Engineer: The target is a rhodanese-related sulfurtransferase from Actinomycetes, possibly one domain of it: MTGDPFGFLQRWYAAQCDDEWEHAYGVTIDTLDNPGWRIAVDLVGTDLEGRAFDWRSLDRTEDDWIHIRSDGRLFQGACGPGNLAEMVAEFEKFATTPASTGSI

The starting minibinder is: RRRPSRREVVRAIFELVKPYMSEEEARKALRAVSVRALFEGRYEEFKYAIAEGSPESIARLARAAMADYLRRKAAQ

The two are predicted to dock like this:
Amino acid sequence: MTGDPFGFLQRWYAAQCDDEWEHAYGVTIDTLDNPGWRIAVDLVGTDLEGRAFDWRSLDRTEDDWIHIRSDGRLFQGACGPGNLAEMVAEFEKFATTPASTGSI
Amino acid sequence: RRRPSRREVVRAIFELVKPYMSEEEARKALRAVSVRALFEGRYEEFKYAIAEGSPESIARLARAAMADYLRRKAAQ
């Protein structure tokens, strides 16, 4: 698996597609004028639904930062202009590791 | 009239909150406020407050940054 975070995101999305989920839900990646990147991943109807955690910040420098959270319905993140791959890797870690109190 | 830089806004906020947090903490708090505004659908409002640069908008940002800082400290 050489693509790693982006390869994971791509495979994960493809696994959710069942002719119903992708018509209501999906993945969004946008740029921010802050500057930076934003990600939103719908969790409703997936194995990740209900996996919640409070805000987690990785703040190294003014342009090198990541902010993420999940409310169990949506995984949301924002990051600096150079942190996109690392932010997507945070989603991979979230998706491959049980995360929080809402899972049962 | 003139839109202040982010550095100018952070410095102004730091002057208002420095009894409670360092400049570095104020930068992180301001970022946290902007990220929360993004996910709460208030990001455009936040951007206008920064662009306005008035004493009133800076005071609003300082209060928001303080509230966010205190919430984070309470969570630790």

Analyst: All structures and binding effects here are computed predictions, presumably reasonable guesses, not measurements.

Engineer: Does Arg1His+Ser57Asp make this a better binder?

Analyst: Yes, a far better one by prediction, and it becomes the incumbent. Neither position, in the opening loop or helix 4, holds a steady target contact before or after. Elsewhere, binder Phe39 gains packing against target His67, and binder Tyr43 gains hydrogen bonds to the target's Asp33 backbone and Asn34, while binder Arg6 loses its bond to that asparagine. The effect may be indirect, and neither mutation can be credited alone.

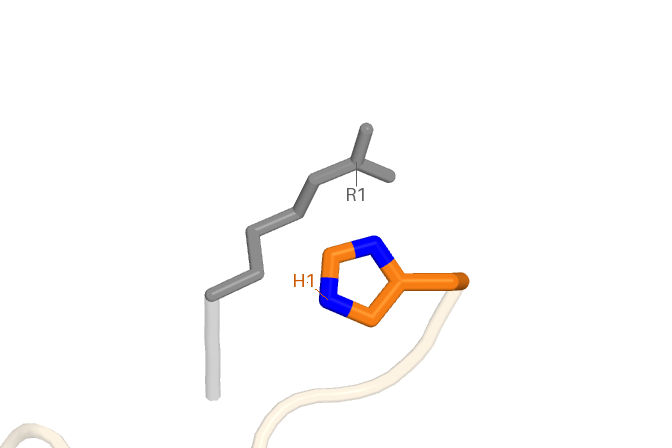
Arg1His, old side chain gray and new orange, with no target residue (blue in close-ups) near enough to draw. Only one of the repeated predictions is pictured each time, with dashes for its possible hydrogen bonds; the text follows the consensus of the predictions, so the two can differ.

Engineer: Is Phe39Gln, in helix 2, an upgrade over the incumbent?

Analyst: No, it's a large predicted downgrade. The phenylalanine lies against the target's Trp55, His67, Arg69, Gln76 and Gly77, with backbone hydrogen bonds to Arg69 and Gln76. With glutamine, the binder cannot be placed reliably. A flexible polar side chain probably cannot replace the ring's broad packing surface.

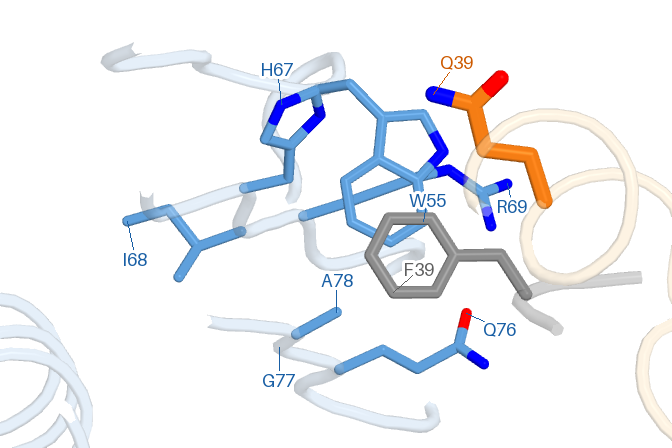
Phe39Gln with target residues including Trp55, His67, Arg69 and Gln76.

Engineer: In what direction, if any, would Val35Trp move binding?

Analyst: Sharply downward, in the prediction. This helix 2 valine nestles among the target's Trp55, Trp65, His67 and Ala78, and tryptophan yields no trustworthy complex. The likely reason is that a space suited to a compact hydrophobic group cannot hold an indole.

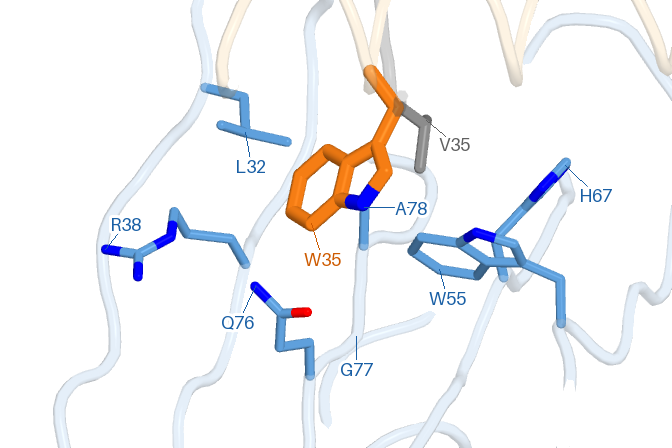
Val35Trp with target residues including Trp55, His67 and Ala78.

Engineer: Up, down, or flat: binding after Arg6Asp?

Analyst: Flat, as modelled, so the incumbent stays. The helix 1 arginine forms a salt bridge with target Asp33, whereas aspartate has no lasting contact. That bridge appears dispensable.

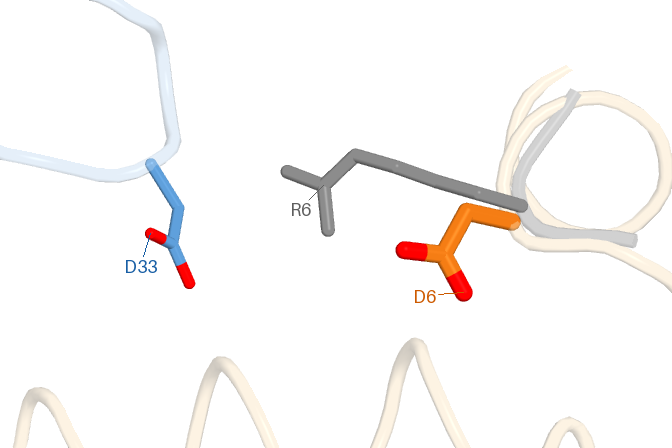
Arg6Asp with target Asp33.

Engineer: What's the binding outcome of Arg31Ala?

Analyst: A large predicted reduction. From helix 2, the arginine makes a salt bridge with target Asp59, hydrogen bonds to the target backbone at Thr61 and Glu62, and rests on target Trp65. Alanine only grazes target Asn34, and binder Phe39 loses its backbone bond to target Arg69. A methyl group seemingly supplies too little packing and no polar substitute.

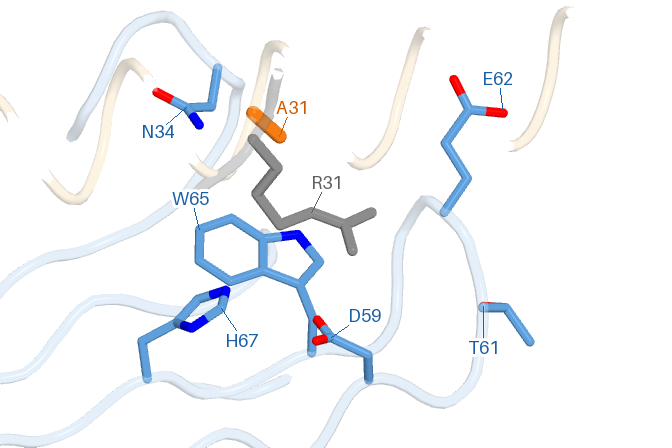
Arg31Ala with target residues including Asn34, Asp59, Glu62 and Trp65.

Engineer: Does Lys47Arg, in helix 3, make it a better binder?

Analyst: No, predicted binding is about the same, and lysine stays. Both side chains lean on target Asp33. Arginine adds a salt bridge there, and binder Arg27 gains one with target Glu62. Such pairs may bring little net benefit because water competes for the charges.

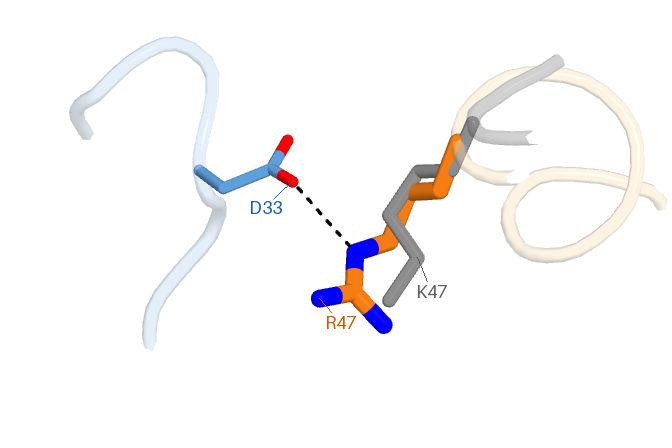
Lys47Arg with target Asp33.

Engineer: Is Arg31Asn an upgrade for binding?

Analyst: No, it's computed as a sideways move and isn't kept. Asparagine gives up arginine's links to the target's Asp59, Thr61 and Glu62, but stays against its Trp65 and hydrogen bonds to its Asn34. Meanwhile, binder Arg27 and Arg72 gain salt bridges to target Glu62 and Asp59, respectively. Retained packing and replacement polar contacts may explain why it fares better than alanine.

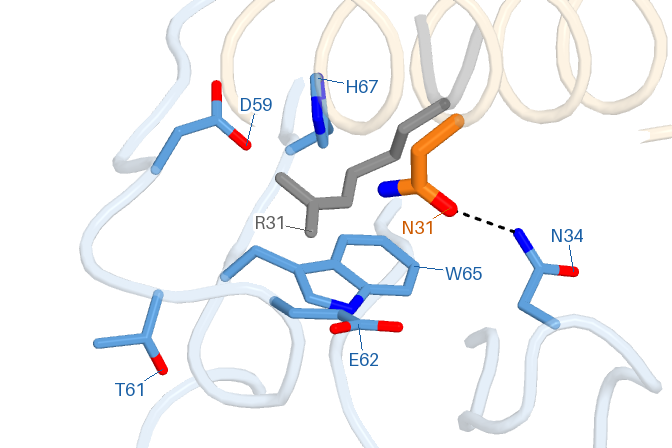
Arg31Asn with target residues including Asn34, Asp59, Glu62 and Trp65.

Engineer: Which way, if any, would Arg7Glu move binding?

Analyst: Upward, by prediction, so it joins the incumbent. Neither side chain at this helix 1 position steadily touches the target, so contacts don't explain the gain. Easing repulsion within the binder's arginine-rich opening stretch is one possibility.

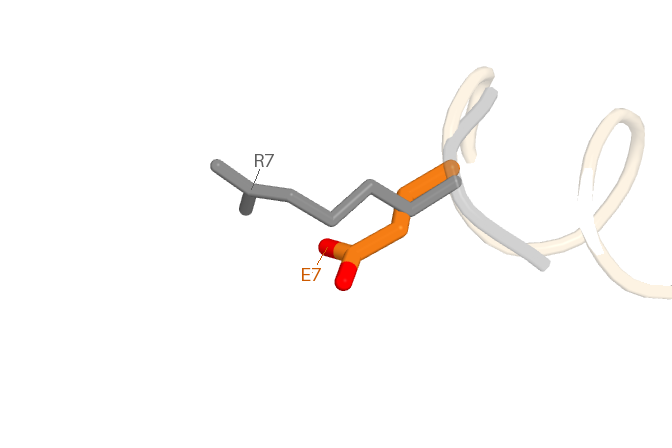
Arg7Glu, with no target residue close enough to draw.

Engineer: Up, down, or flat after Lys28Arg+Arg31Glu, both in helix 2?

Analyst: Predicted binding is far down. In the incumbent, Lys28 lies against target Asp59, while Arg31 forms salt bridges with target Asp59 and Glu62 and rests on target Trp65. The variant has no dependable bound arrangement. Glutamate plausibly repels those acidic residues, though the two mutations aren't separated.

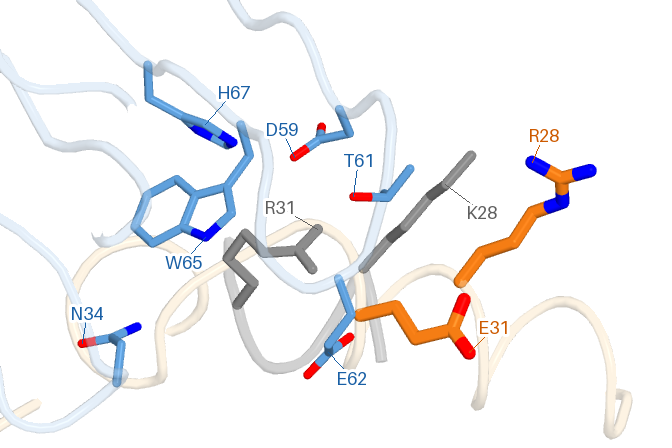
Lys28Arg+Arg31Glu laid onto the incumbent's pose, with target residues including Asp59, Glu62 and Trp65.

Engineer: What's the binding outcome of Arg31His+Arg36Asp?

Analyst: A steep computed reduction. These helix 2 mutations remove both the arginine facing target Asp59 and Glu62 and the one lying on target Trp55, and no convincing complex emerges. Histidine and aspartate may lack the reach or charge for those roles, but either or both could be responsible.

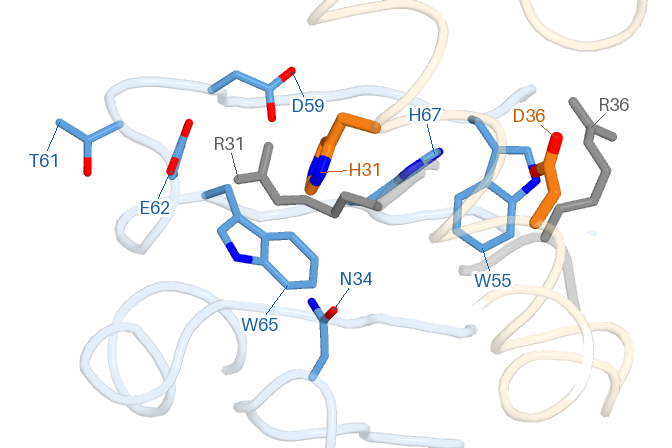
Arg31His+Arg36Asp with target residues including Trp55, Asp59, Glu62 and Trp65.

Engineer: Does Arg6Tyr+Arg27Gly make it a better binder?

Analyst: No, a worse one, as modelled. Binder Arg6 has a salt bridge to target Asp33 and a hydrogen bond to its backbone, whereas tyrosine merely brushes target Asn34. Glycine loses Arg27's faint contact with target Glu62, although binder Tyr43 gains a hydrogen bond to target Asp33. Since Arg6Asp is tolerated, glycine loosening helix 2 is a reasonable suspicion, but tyrosine's bulk could also matter.

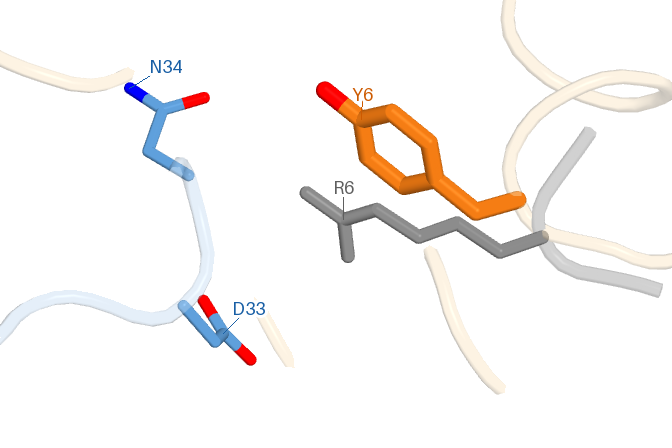
Arg6Tyr with target Asp33 and Asn34.

Engineer: Is Tyr43Glu+Arg72Leu an upgrade over the incumbent?

Analyst: No, it's a predicted downgrade. The helix 3 tyrosine meets the target's Leu32 and hydrogen bonds to its Asp33 backbone and Asn34. Glutamate keeps none of this, and binder Lys47 loses touch with target Asp33. In helix 4, position 72 goes from no steady contact to skimming target Ser57, and binder Arg71 settles against target Trp55. Trading a ring for a negative charge near an aspartate looks costly, though this candidate alone cannot assign blame.

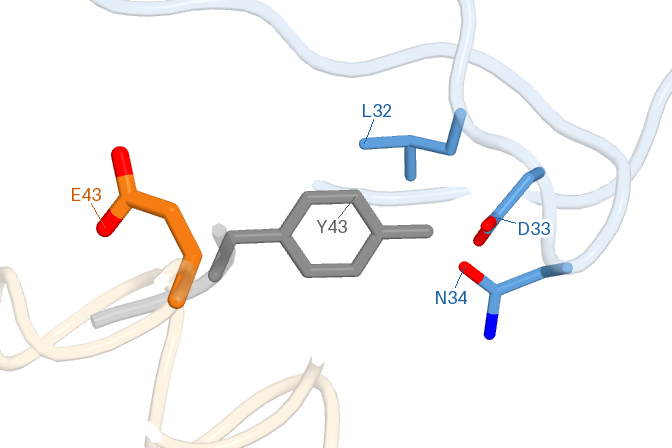
Tyr43Glu with target Leu32, Asp33 and Asn34.

Engineer: In what direction, if any, would Phe46Trp move binding?

Analyst: Upward, in the prediction, and it's carried forward. The helix 3 phenylalanine has no stable target contact, and tryptophan only just reaches target Asn34. The larger ring might fill out the interface edge or steady the binder, but so light a touch doesn't establish a cause.

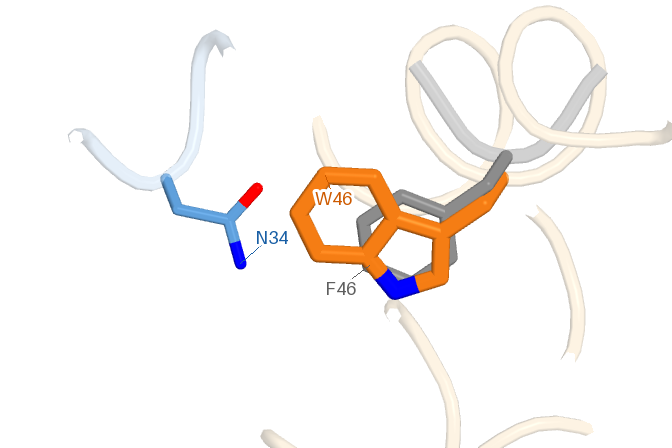
Phe46Trp with target Asn34.

Engineer: Up, down, or flat: binding after Lys28Asn+Phe39Gln?

Analyst: Far down, as computed. Asparagine preserves lysine's packing against target Asp59. Glutamine still meets the target's Arg69 and Gln76, but loses the backbone bonds to them and the contacts with target Trp55, His67 and Gly77. Phe39Gln is heavily disfavored alone, so it probably accounts for this loss too.

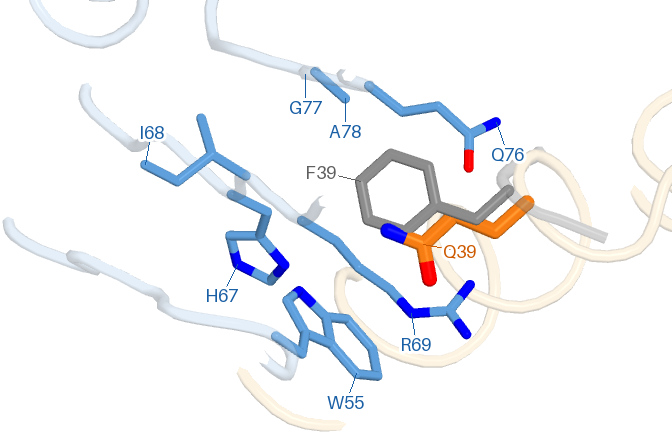
Phe39Gln with target residues including Trp55, His67, Arg69 and Gln76.

Engineer: What's the binding outcome of Arg36Pro?

Analyst: A large expected reduction. Arginine lies along target Trp55, and with proline the binder's placement becomes uncertain. Proline lacks the backbone hydrogen a helix relies on, so it may distort helix 2 between binder Val35 and Phe39, besides removing that contact.

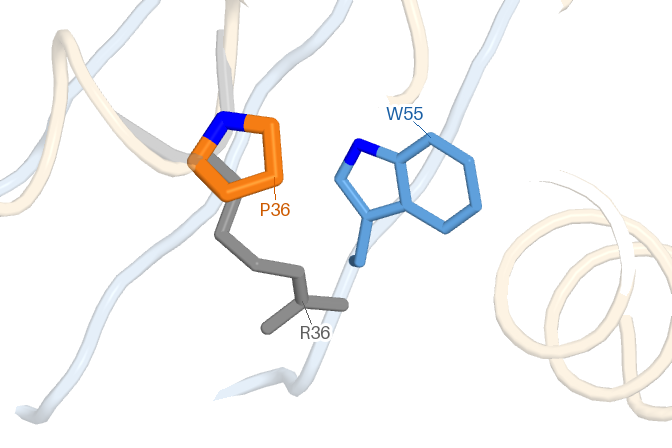
Arg36Pro with target Trp55.

Engineer: Does Arg72Leu alone make it a better binder?

Analyst: No, it's predicted to be no different, so arginine stays. In this incumbent it hydrogen bonds to target Ser57 and forms a salt bridge with target Asp59. Leucine scarcely reaches that serine, while binder Phe39 picks up target Ile68. Those polar contacts seem optional, which points to Tyr43Glu as the likelier cause of the earlier pair's decline.

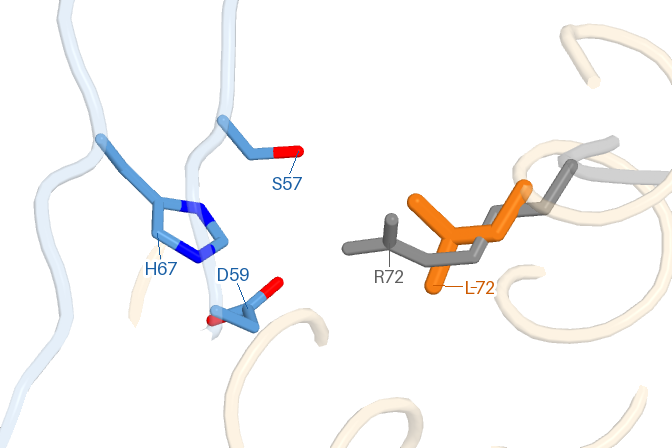
Arg72Leu with target Ser57, Asp59 and His67.

Engineer: Which candidate is best overall?

Analyst: The one carrying Arg1His+Arg7Glu+Phe46Trp+Ser57Asp, with a confidently modelled interface and far better predicted binding than the start. Its sequence is: HRRPSREEVVRAIFELVKPYMSEEEARKALRAVSVRALFEGRYEEWKYAIAEGSPEDIARLARAAMADYLRRKAAQ

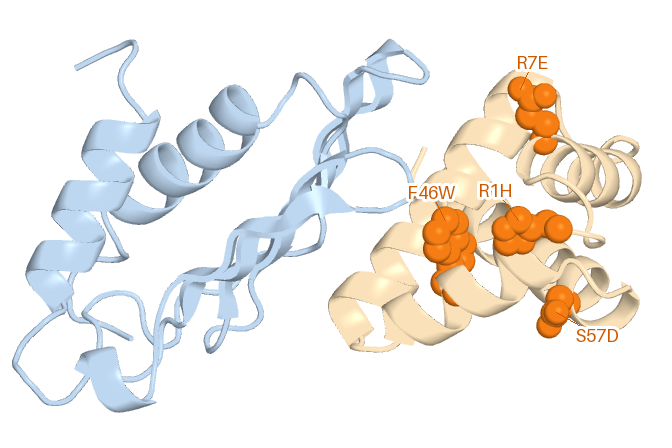
The final complex, target pale blue and binder pale orange, with side chains that differ from the start as orange spheres.

Engineer: What does this target want from a binder?

Analyst: The predictions favor an intact helix 2 laid across the target's strands, with compact, hydrophobic Val35 and aromatic Phe39 against the patch around target Trp55 and His67. Binder Arg36 also covers that tryptophan, and binder Leu38, never varied, meets target Leu32 and Arg38. Binder position 31 seems to need both packing against target Trp65 and a polar contact, which arginine or asparagine supplies. On helix 3, Tyr43 and Trp46 are favored beside the target loop bearing Asp33 and Asn34.

They disfavor great bulk at binder position 35, glutamine at 39, proline at 36 and alanine at 31. Acidic residues at 31, 36 or 43 and glycine at 27 are suspect, though seen only in paired mutations. Individual salt bridges from positions 6, 47 and 72 appear to matter little. The predicted gains come from keeping the central contacts while changing positions that touch the target lightly or not at all.